A glutamate sits beside a patch of valine and isoleucine side chains on the target, a bacterial FHA domain-containing protein, offering an antibody Fv both charge and nonpolar surface. All structures and binding outcomes here come from prediction, and none has been measured.

Target sequence: MAKIILTKGGTVIQEMTLTKERTTIGRRAHNDLVIDNLAISGEHAVIITIYNDSFLEDLNSTNGTQVNGHPVTKHFLQHNDVIQMARYKLLYQVDTDEEIKDNRPKMFPVPRPDATITVLDGPSAGKEMLLTKVLTTIGRPGIQVAIVTRRPHGYELTHVEGQTYTRVNDTPLSAGARALKDDDVIDIAGTLMRFSWKSA

Starting antibody: VH: EVQLQQSGPELVKPGASVKMSCKASGYKFIFASMHWVKQKPGQGLEWIGFIFPLYDLTKYNEKFKGKATLTSDKSSSTAYMELSSLTSKDSAVYYCARSLHLEFELAYWGQGTTLTVSS VL: DVLMTQTPLSLPVSLGDQASISCRSSQSLVRPGGPTNLEWYLQKPGQSPKLLIYKVSERFSGVPDRFSGSGSGTDFTLKISRVEAEDLGVYYCFQISYFPLTFGGGTKLEIK

Predicted structure:
Amino acid sequence: MAKIILTKGGTVIQEMTLTKERTTIGRRAHNDLVIDNLAISGEHAVIITIYNDSFLEDLNSTNGTQVNGHPVTKHFLQHNDVIQMARYKLLYQVDTDEEIKDNRPKMFPVPRPDATITVLDGPSAGKEMLLTKVLTTIGRPGIQVAIVTRRPHGYELTHVEGQTYTRVNDTPLSAGARALKDDDVIDIAGTLMRFSWKSA
Amino acid sequence: EVQLQQSGPELVKPGASVKMSCKASGYKFIFASMHWVKQKPGQGLEWIGFIFPLYDLTKYNEKFKGKATLTSDKSSSTAYMELSSLTSKDSAVYYCARSLHLEFELAYWGQGTTLTVSS
Amino acid sequence: DVLMTQTPLSLPVSLGDQASISCRSSQSLVRPGGPTNLEWYLQKPGQSPKLLIYKVSERFSGVPDRFSGSGSGTDFTLKISRVEAEDLGVYYCFQISYFPLTFGGGTKLEIK
């Protein structure tokens, strides 16, 4: 799970876990990270998070965006990159798959994933996957691959590789994306998996 | 079946630019990154960068910033690389390679495009 | 940049021999939450590279079981249990833990 830590003059203002596909940064109140300062554009930048990777895009801001002291338009973020917008700095960090230790000060609760995939059969039966990323790959490369896409209003499944289509509730997918419903059963690459909206 | 078909050989003069193509089939083009790799004659492999077509998101090896420009056309499932200000040092075979989905393992490779920059 | 050093540069063999190729990275390739660590590719003469091993030890689809990968941290090994004529060519390791992505210099597997 990736996070950003907002500072001004070395003082931590806010910490935010990157749980969304698109995390908007700007002066206006509708942004995910609001920086209420006239040196920040109303729509200043966006961080796009795909799997464990995050990509920064400057949204044609007035004062620009820098990473590690260099002006950028689009930038693939690395652990400990420092994003700078005017006098504000954002430290980008990638957490391990391990849980965050409870002994650290927190400015707000760590977000929980809205949905899980549970393996129903085979050697990995009972194994769970938390759907915290914008795009999540399931299946086997070279056989069948599908992608679970996290949207603002739910999750959808798209068959992306394989001569036979991935099935949901024993129905083959079409070429388009299919919205996943609670308790949907996905049949992919010889494995059955259950989609669940809420943590058990 | 995944296939990557690259454009044919190029013979160009120093100072020119060239744009080569990599047409993909057998998968959903937008969901895998397309990488470009340089190989000079008789030498090893050098990673240039990638494009992820879903967001038109690019990442370059710093060595190739200003030399290479990566783009894609989603409607034709085609990735492009433009090389500018060509010199003899740019003479090489250039490969496109598709990653595994949401990963960077280069699972599928095109046949290569030979670029010769000759005075 | 992560430097990938392969040894040997050339490995002459007889058919049926075991072959072992080493790859060493200038820093650990273990990265939490990031891309997978290390890969091996074979480039036969006149052909494009072909993925053999990913995630250090996982064989890609269609790769014979005589190929095996091992290692951790900074030291990695590709082994071929019984070399066949189709295995001849140049082997490259490749790291995907850190940008820029970097190849090793290559090891040519050739007949004595």

Numbering runs sequentially along each chain. Each variant is compared with the baseline, the best design so far.

## Variant 1: CDR-H3

What does mutating heavy-chain phenylalanine 104 to proline do?

Result: Predicted affinity decreases, and the baseline stays. Phe104 only grazes target Asp53, yet the proline variant cannot be placed confidently. Proline's rigid backbone may distort the loop.

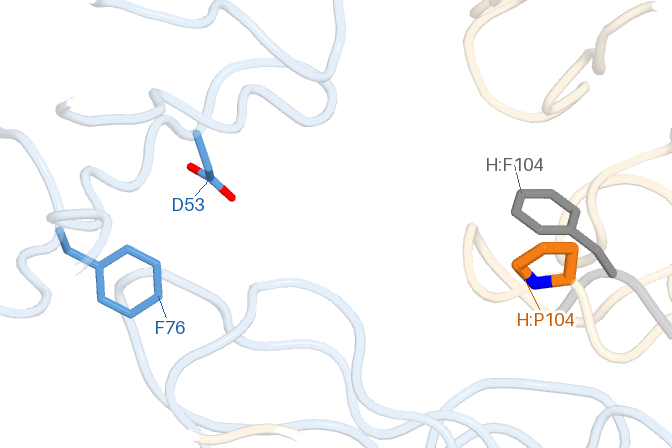
Heavy-chain phenylalanine 104 to proline near target Asp53 and Phe76, with the old side chain gray, the new orange and target residues blue. In every panel, a dashed line is a polar contact in that particular model; the text follows the consensus of the predictions, so the two can differ.

## Variant 2: CDR-H3

How does heavy-chain histidine 101 to valine fare?

Result: The modelled interface improves, and Val101 joins the baseline. Histidine hydrogen-bonds to target Thr137 and Glu161 while packing against Val145, Ile147 and Val160. In a shifted pose, valine gives up both bonds but packs against Thr137 and the same nonpolar trio, while heavy-chain Tyr27 reaches target Glu161. A compact hydrophobic side chain seems to suit this patch better than a polar ring.

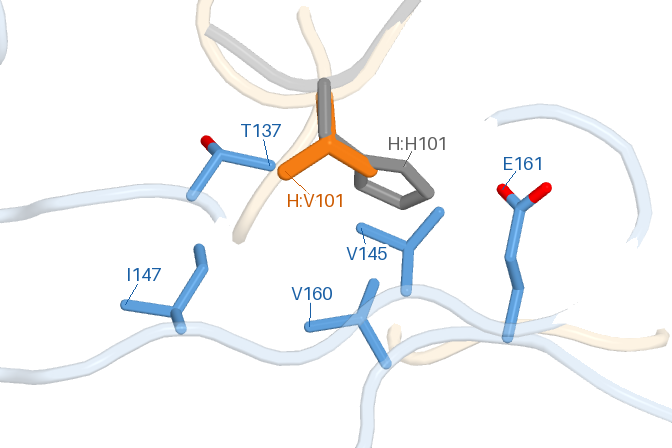
Heavy-chain histidine 101 to valine with target Thr137, Val145, Ile147, Val160 and Glu161.

## Variant 3: CDR-H3

What follows from heavy-chain leucine 102 to methionine with tyrosine 108 to asparagine?

Result: A large predicted loss rules out the pair. Methionine trades leucine's packing on target Leu135 and Ile147 for Lys133, and asparagine loses tyrosine's hydrogen bond to target Glu161. The pose moves, taking heavy-chain Val101 off target Val145 and Val160. Either mutation could be responsible.

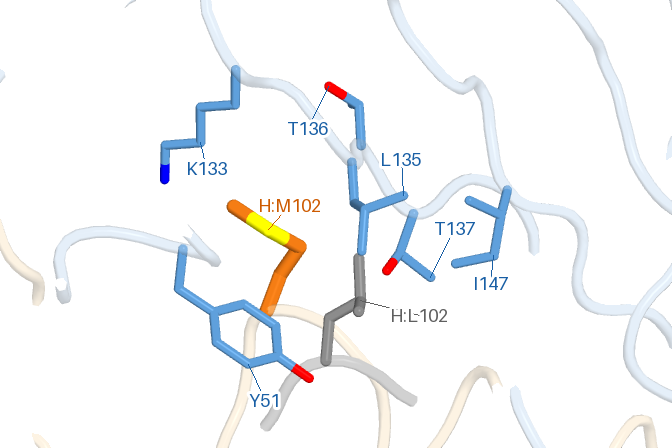
Heavy-chain leucine 102 to methionine with target residues including Lys133, Leu135 and Ile147.

## Variant 4: CDR-H3 and CDR-L2

What about heavy-chain arginine 98 to histidine plus light-chain phenylalanine 60 to threonine?

Result: The modelled interaction gets much weaker, so neither is kept. In the baseline, Arg98 forms a salt bridge with target Glu161 and Phe60 rests on target Pro141. The variant has no reliable pose. Shorter, mostly neutral histidine and small threonine plausibly replace those contacts poorly, though their effects cannot be separated.

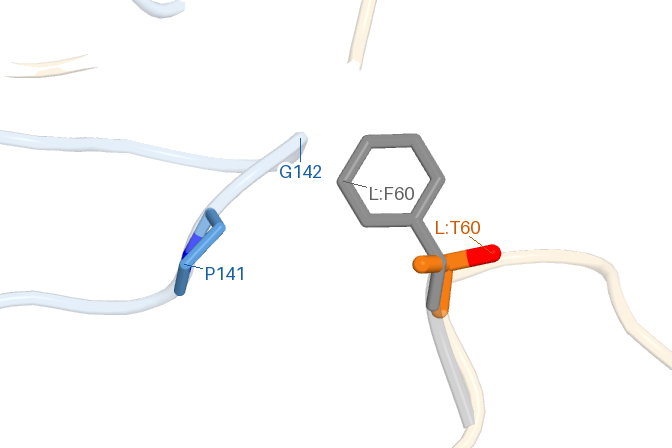
Light-chain phenylalanine 60 to threonine near target Pro141 and Gly142, with the variant overlaid on the earlier pose.

## Variant 5: CDR-H1

Does heavy-chain lysine 28 to isoleucine matter?

Result: Predicted affinity is about unchanged, and the baseline stands. The pose shifts, and isoleucine loses lysine's contact with target Thr158 and hydrogen bond to the Ala175 backbone. It still packs on target Val160 and keeps their backbone-to-backbone hydrogen bond, which needs no particular side chain.

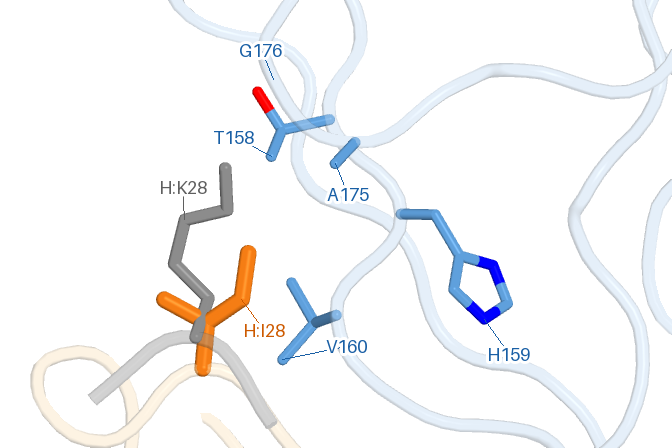
Heavy-chain lysine 28 to isoleucine with target residues including Thr158, Val160 and Ala175.

## Variant 6: CDR-H1

What if heavy-chain lysine 28 to isoleucine comes with phenylalanine 31 to tyrosine?

Result: This is a predicted gain, and both carry forward. Ile28 behaves as before. Tyr31 keeps phenylalanine's packing on target Ile147 and Val160 but leaves Thr158. Since Ile28 alone is neutral, tyrosine probably supplies the benefit, at least in this pairing, although no new contact explains it.

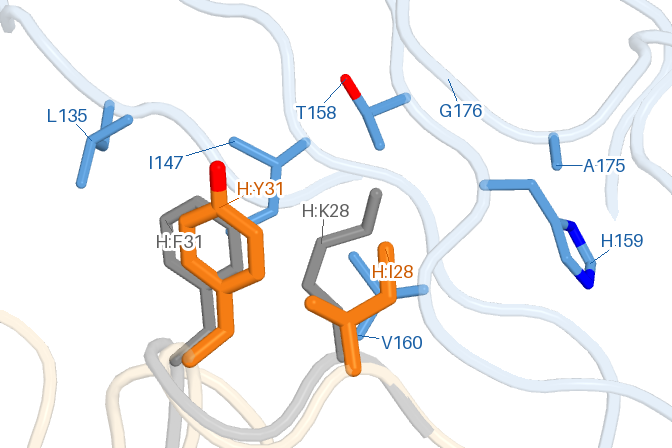
Heavy-chain lysine 28 to isoleucine and phenylalanine 31 to tyrosine with target residues including Ile147, Thr158 and Val160.

## Variant 7: CDR-H2 and CDR-L1

How do heavy-chain leucine 57 to aspartate and light-chain proline 32 to serine fare?

Result: The modelled interface deteriorates sharply, and both are dropped. Leu57 packs on target Phe55 and Pro32 on target Asp95, whereas neither replacement holds a contact. The pose changes, pulling heavy-chain Val101 from target Val145 and Ile147. Charged aspartate is likely a poor partner for a phenylalanine ring, but this pair cannot isolate that effect.

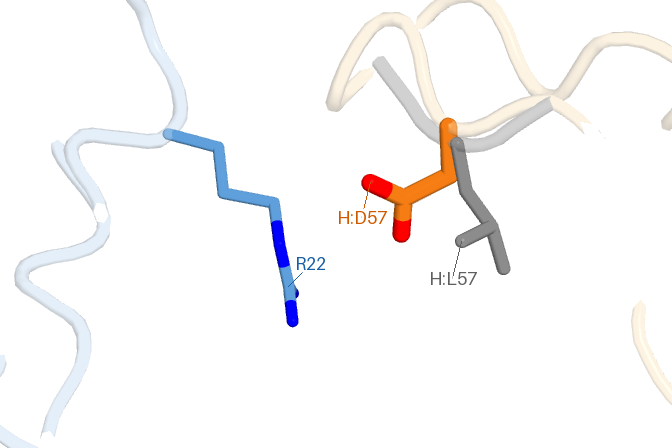
Heavy-chain leucine 57 to aspartate near target Arg22, with the old binder overlaid on the new pose.

## Variant 8: CDR-H3 and CDR-L3

What comes of heavy-chain leucine 106 to isoleucine with light-chain isoleucine 96 to serine?

Result: Predicted affinity increases, and both enter the baseline. Neither position touches the target steadily before or after, so contacts offer no explanation. An effect on loop shape is possible.

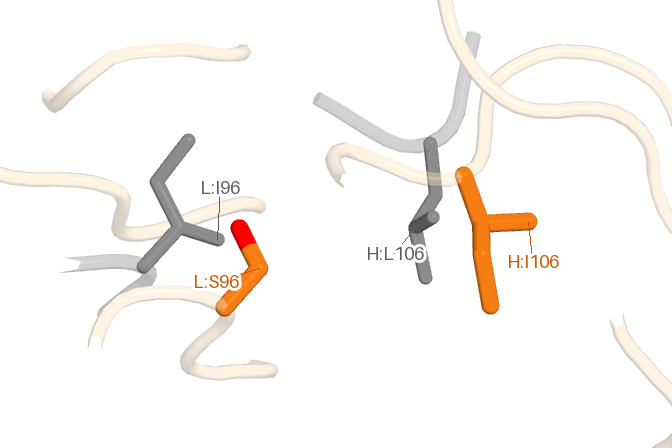
Heavy-chain leucine 106 to isoleucine and light-chain isoleucine 96 to serine, with no target residue close enough to draw.

## Variant 9: CDR-H1 and CDR-H3

What happens with heavy-chain serine 33 to arginine and glutamate 103 to asparagine?

Result: The modelled interaction gets stronger, and both are retained. Position 33 has no steady target contact either way, and Asn103 merely brushes target Tyr51, against which glutamate packs. A more positive binder might suit nearby target Asp53, but no salt bridge appears and neither mutation can be credited alone.

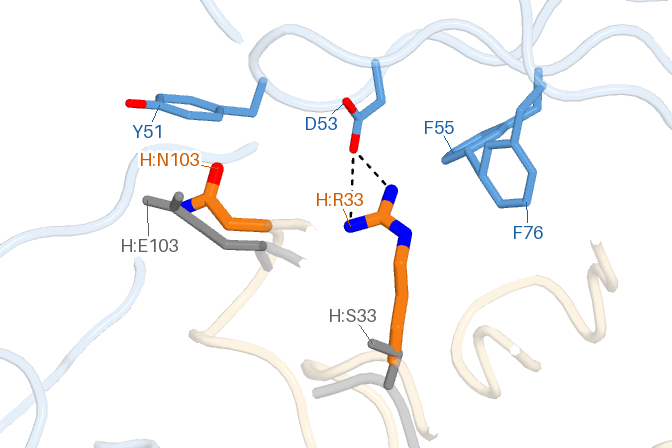
Heavy-chain serine 33 to arginine and glutamate 103 to asparagine with target Tyr51, Asp53, Phe55 and Phe76.

## Variant 10: CDR-L3

What is the effect of light-chain phenylalanine 99 to serine?

Result: The modelled interface holds about level, leaving the baseline in place. The pose shifts and a faint touch on target Gln78 disappears, suggesting that the ring contributes little.

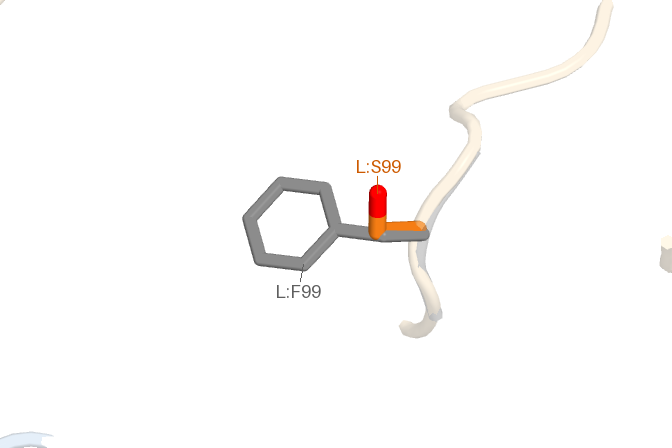
Light-chain phenylalanine 99 to serine, with the old binder overlaid on the new pose and no target residue close enough to draw.

## Variant 11: CDR-H1 and CDR-H3

How does heavy-chain glycine 26 to serine combine with tyrosine 108 to leucine?

Result: A predicted loss follows, and neither is adopted. Serine skims target Val160, Glu161 and Gly162 as glycine does, while leucine cannot make tyrosine's hydrogen bond to Glu161, and the pose moves. Both variants lacking that bond do worse, which suggests it matters, though each carries a second mutation.

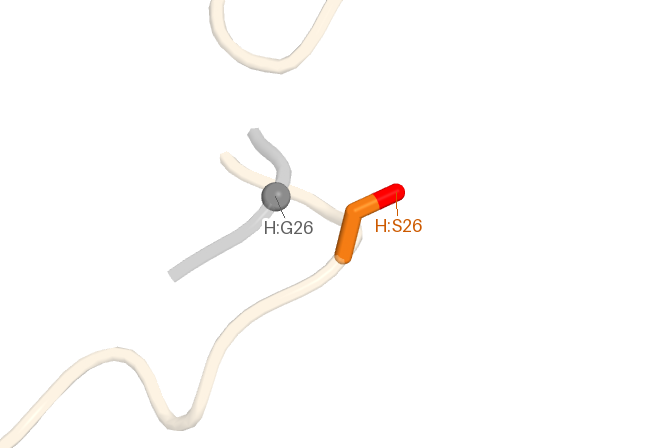
Heavy-chain glycine 26 to serine, with no target residue close enough to draw.

## Variant 12: CDR-H1 and CDR-H2

What do heavy-chain arginine 33 to lysine and tyrosine 55 to arginine do?

Result: Predicted affinity decreases, so the baseline remains. Lys33 gains only a slight touch on target Asp53. Tyr55 hydrogen-bonds to target Glu21 and covers Ile48 and Ile50, whereas Arg55 lies against target Tyr51 in an altered pose. Losing tyrosine's combination of ring and hydroxyl is a plausible, unisolated cause.

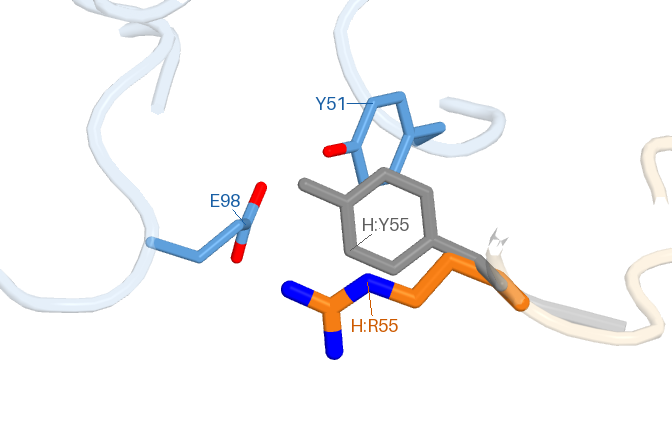
Heavy-chain tyrosine 55 to arginine near target Tyr51 and Glu98, with the old binder overlaid on the new pose.

## Variant 13: CDR-H1 and CDR-L1

What about heavy-chain tyrosine 27 to glycine with light-chain proline 32 to tyrosine?

Result: The modelled interaction gets far weaker, and both are discarded. Gly27 loses tyrosine's packing on target Glu161 and only grazes Val160. Tyr32 packs on target His79 and Val94, where proline just skims Val94 and Asp95. Glycine may loosen CDR-H1, or the added bulk may drive the accompanying change in pose.

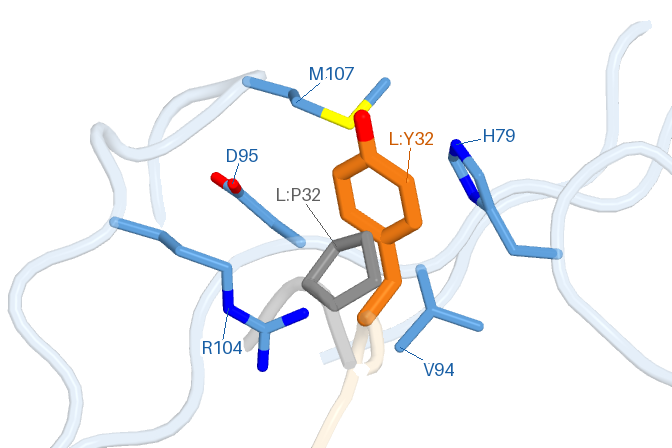
Light-chain proline 32 to tyrosine with target residues including His79, Val94 and Asp95.

## Variant 14: CDR-L1

What does light-chain proline 32 to serine do alone?

Result: Predicted affinity stays about the same, and proline is kept. The pose shifts and the faint contacts with target Val94 and Asp95 vanish. This points to heavy-chain Asp57 as the main problem in variant 7, although the baseline has since changed.

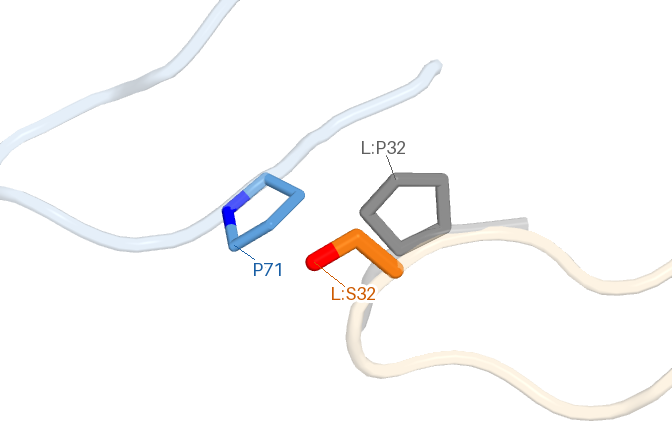
Light-chain proline 32 to serine near target Pro71, with the old binder overlaid on the new pose.

## What this target wants

The best design is variant 9, carrying heavy-chain Ile28, Tyr31, Arg33, Val101, Asn103 and Ile106 with light-chain Ser96. Its modelled interface is confident and far better than the starting one.

Final antibody: VH: EVQLQQSGPELVKPGASVKMSCKASGYIFIYARMHWVKQKPGQGLEWIGFIFPLYDLTKYNEKFKGKATLTSDKSSSTAYMELSSLTSKDSAVYYCARSLVLNFEIAYWGQGTTLTVSS VL: DVLMTQTPLSLPVSLGDQASISCRSSQSLVRPGGPTNLEWYLQKPGQSPKLLIYKVSERFSGVPDRFSGSGSGTDFTLKISRVEAEDLGVYYCFQSSYFPLTFGGGTKLEIK

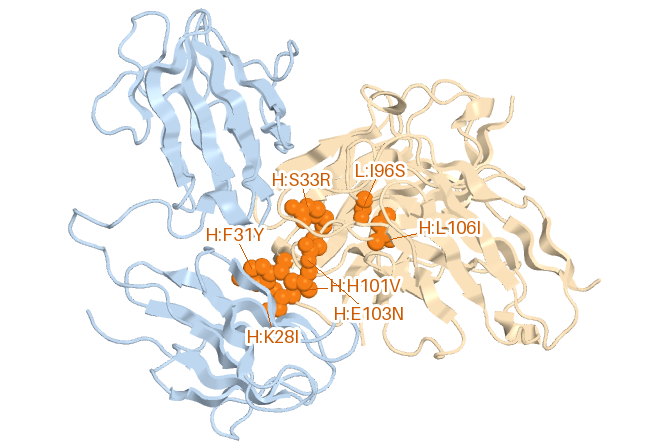
The final complex, with the target pale blue, the binder pale orange and side chains that differ from the start as orange spheres.

The predictions favor hydrophobic cover around target Leu135, Val145, Ile147 and Val160, shared among compact heavy-chain Val101, Leu102 and aromatic Tyr31. Heavy-chain position 28 bonds to the target's Val160 backbone and accepts lysine or isoleucine. Target Glu161 appears best served by a salt bridge from heavy-chain Arg98, a hydrogen bond from Tyr108 and packing from Tyr27.

Elsewhere, the models favor heavy-chain Tyr55 against target Glu21, Ile48 and Ile50, nonpolar heavy-chain Leu57 against target Phe55 and Phe76, and aromatic light-chain Phe60 on target Pro141. Much of this evidence comes from paired mutations. The predictions discourage heavy-chain proline at 104, aspartate at 57, and removing the partners of target Glu161 at 27, 98 and 108.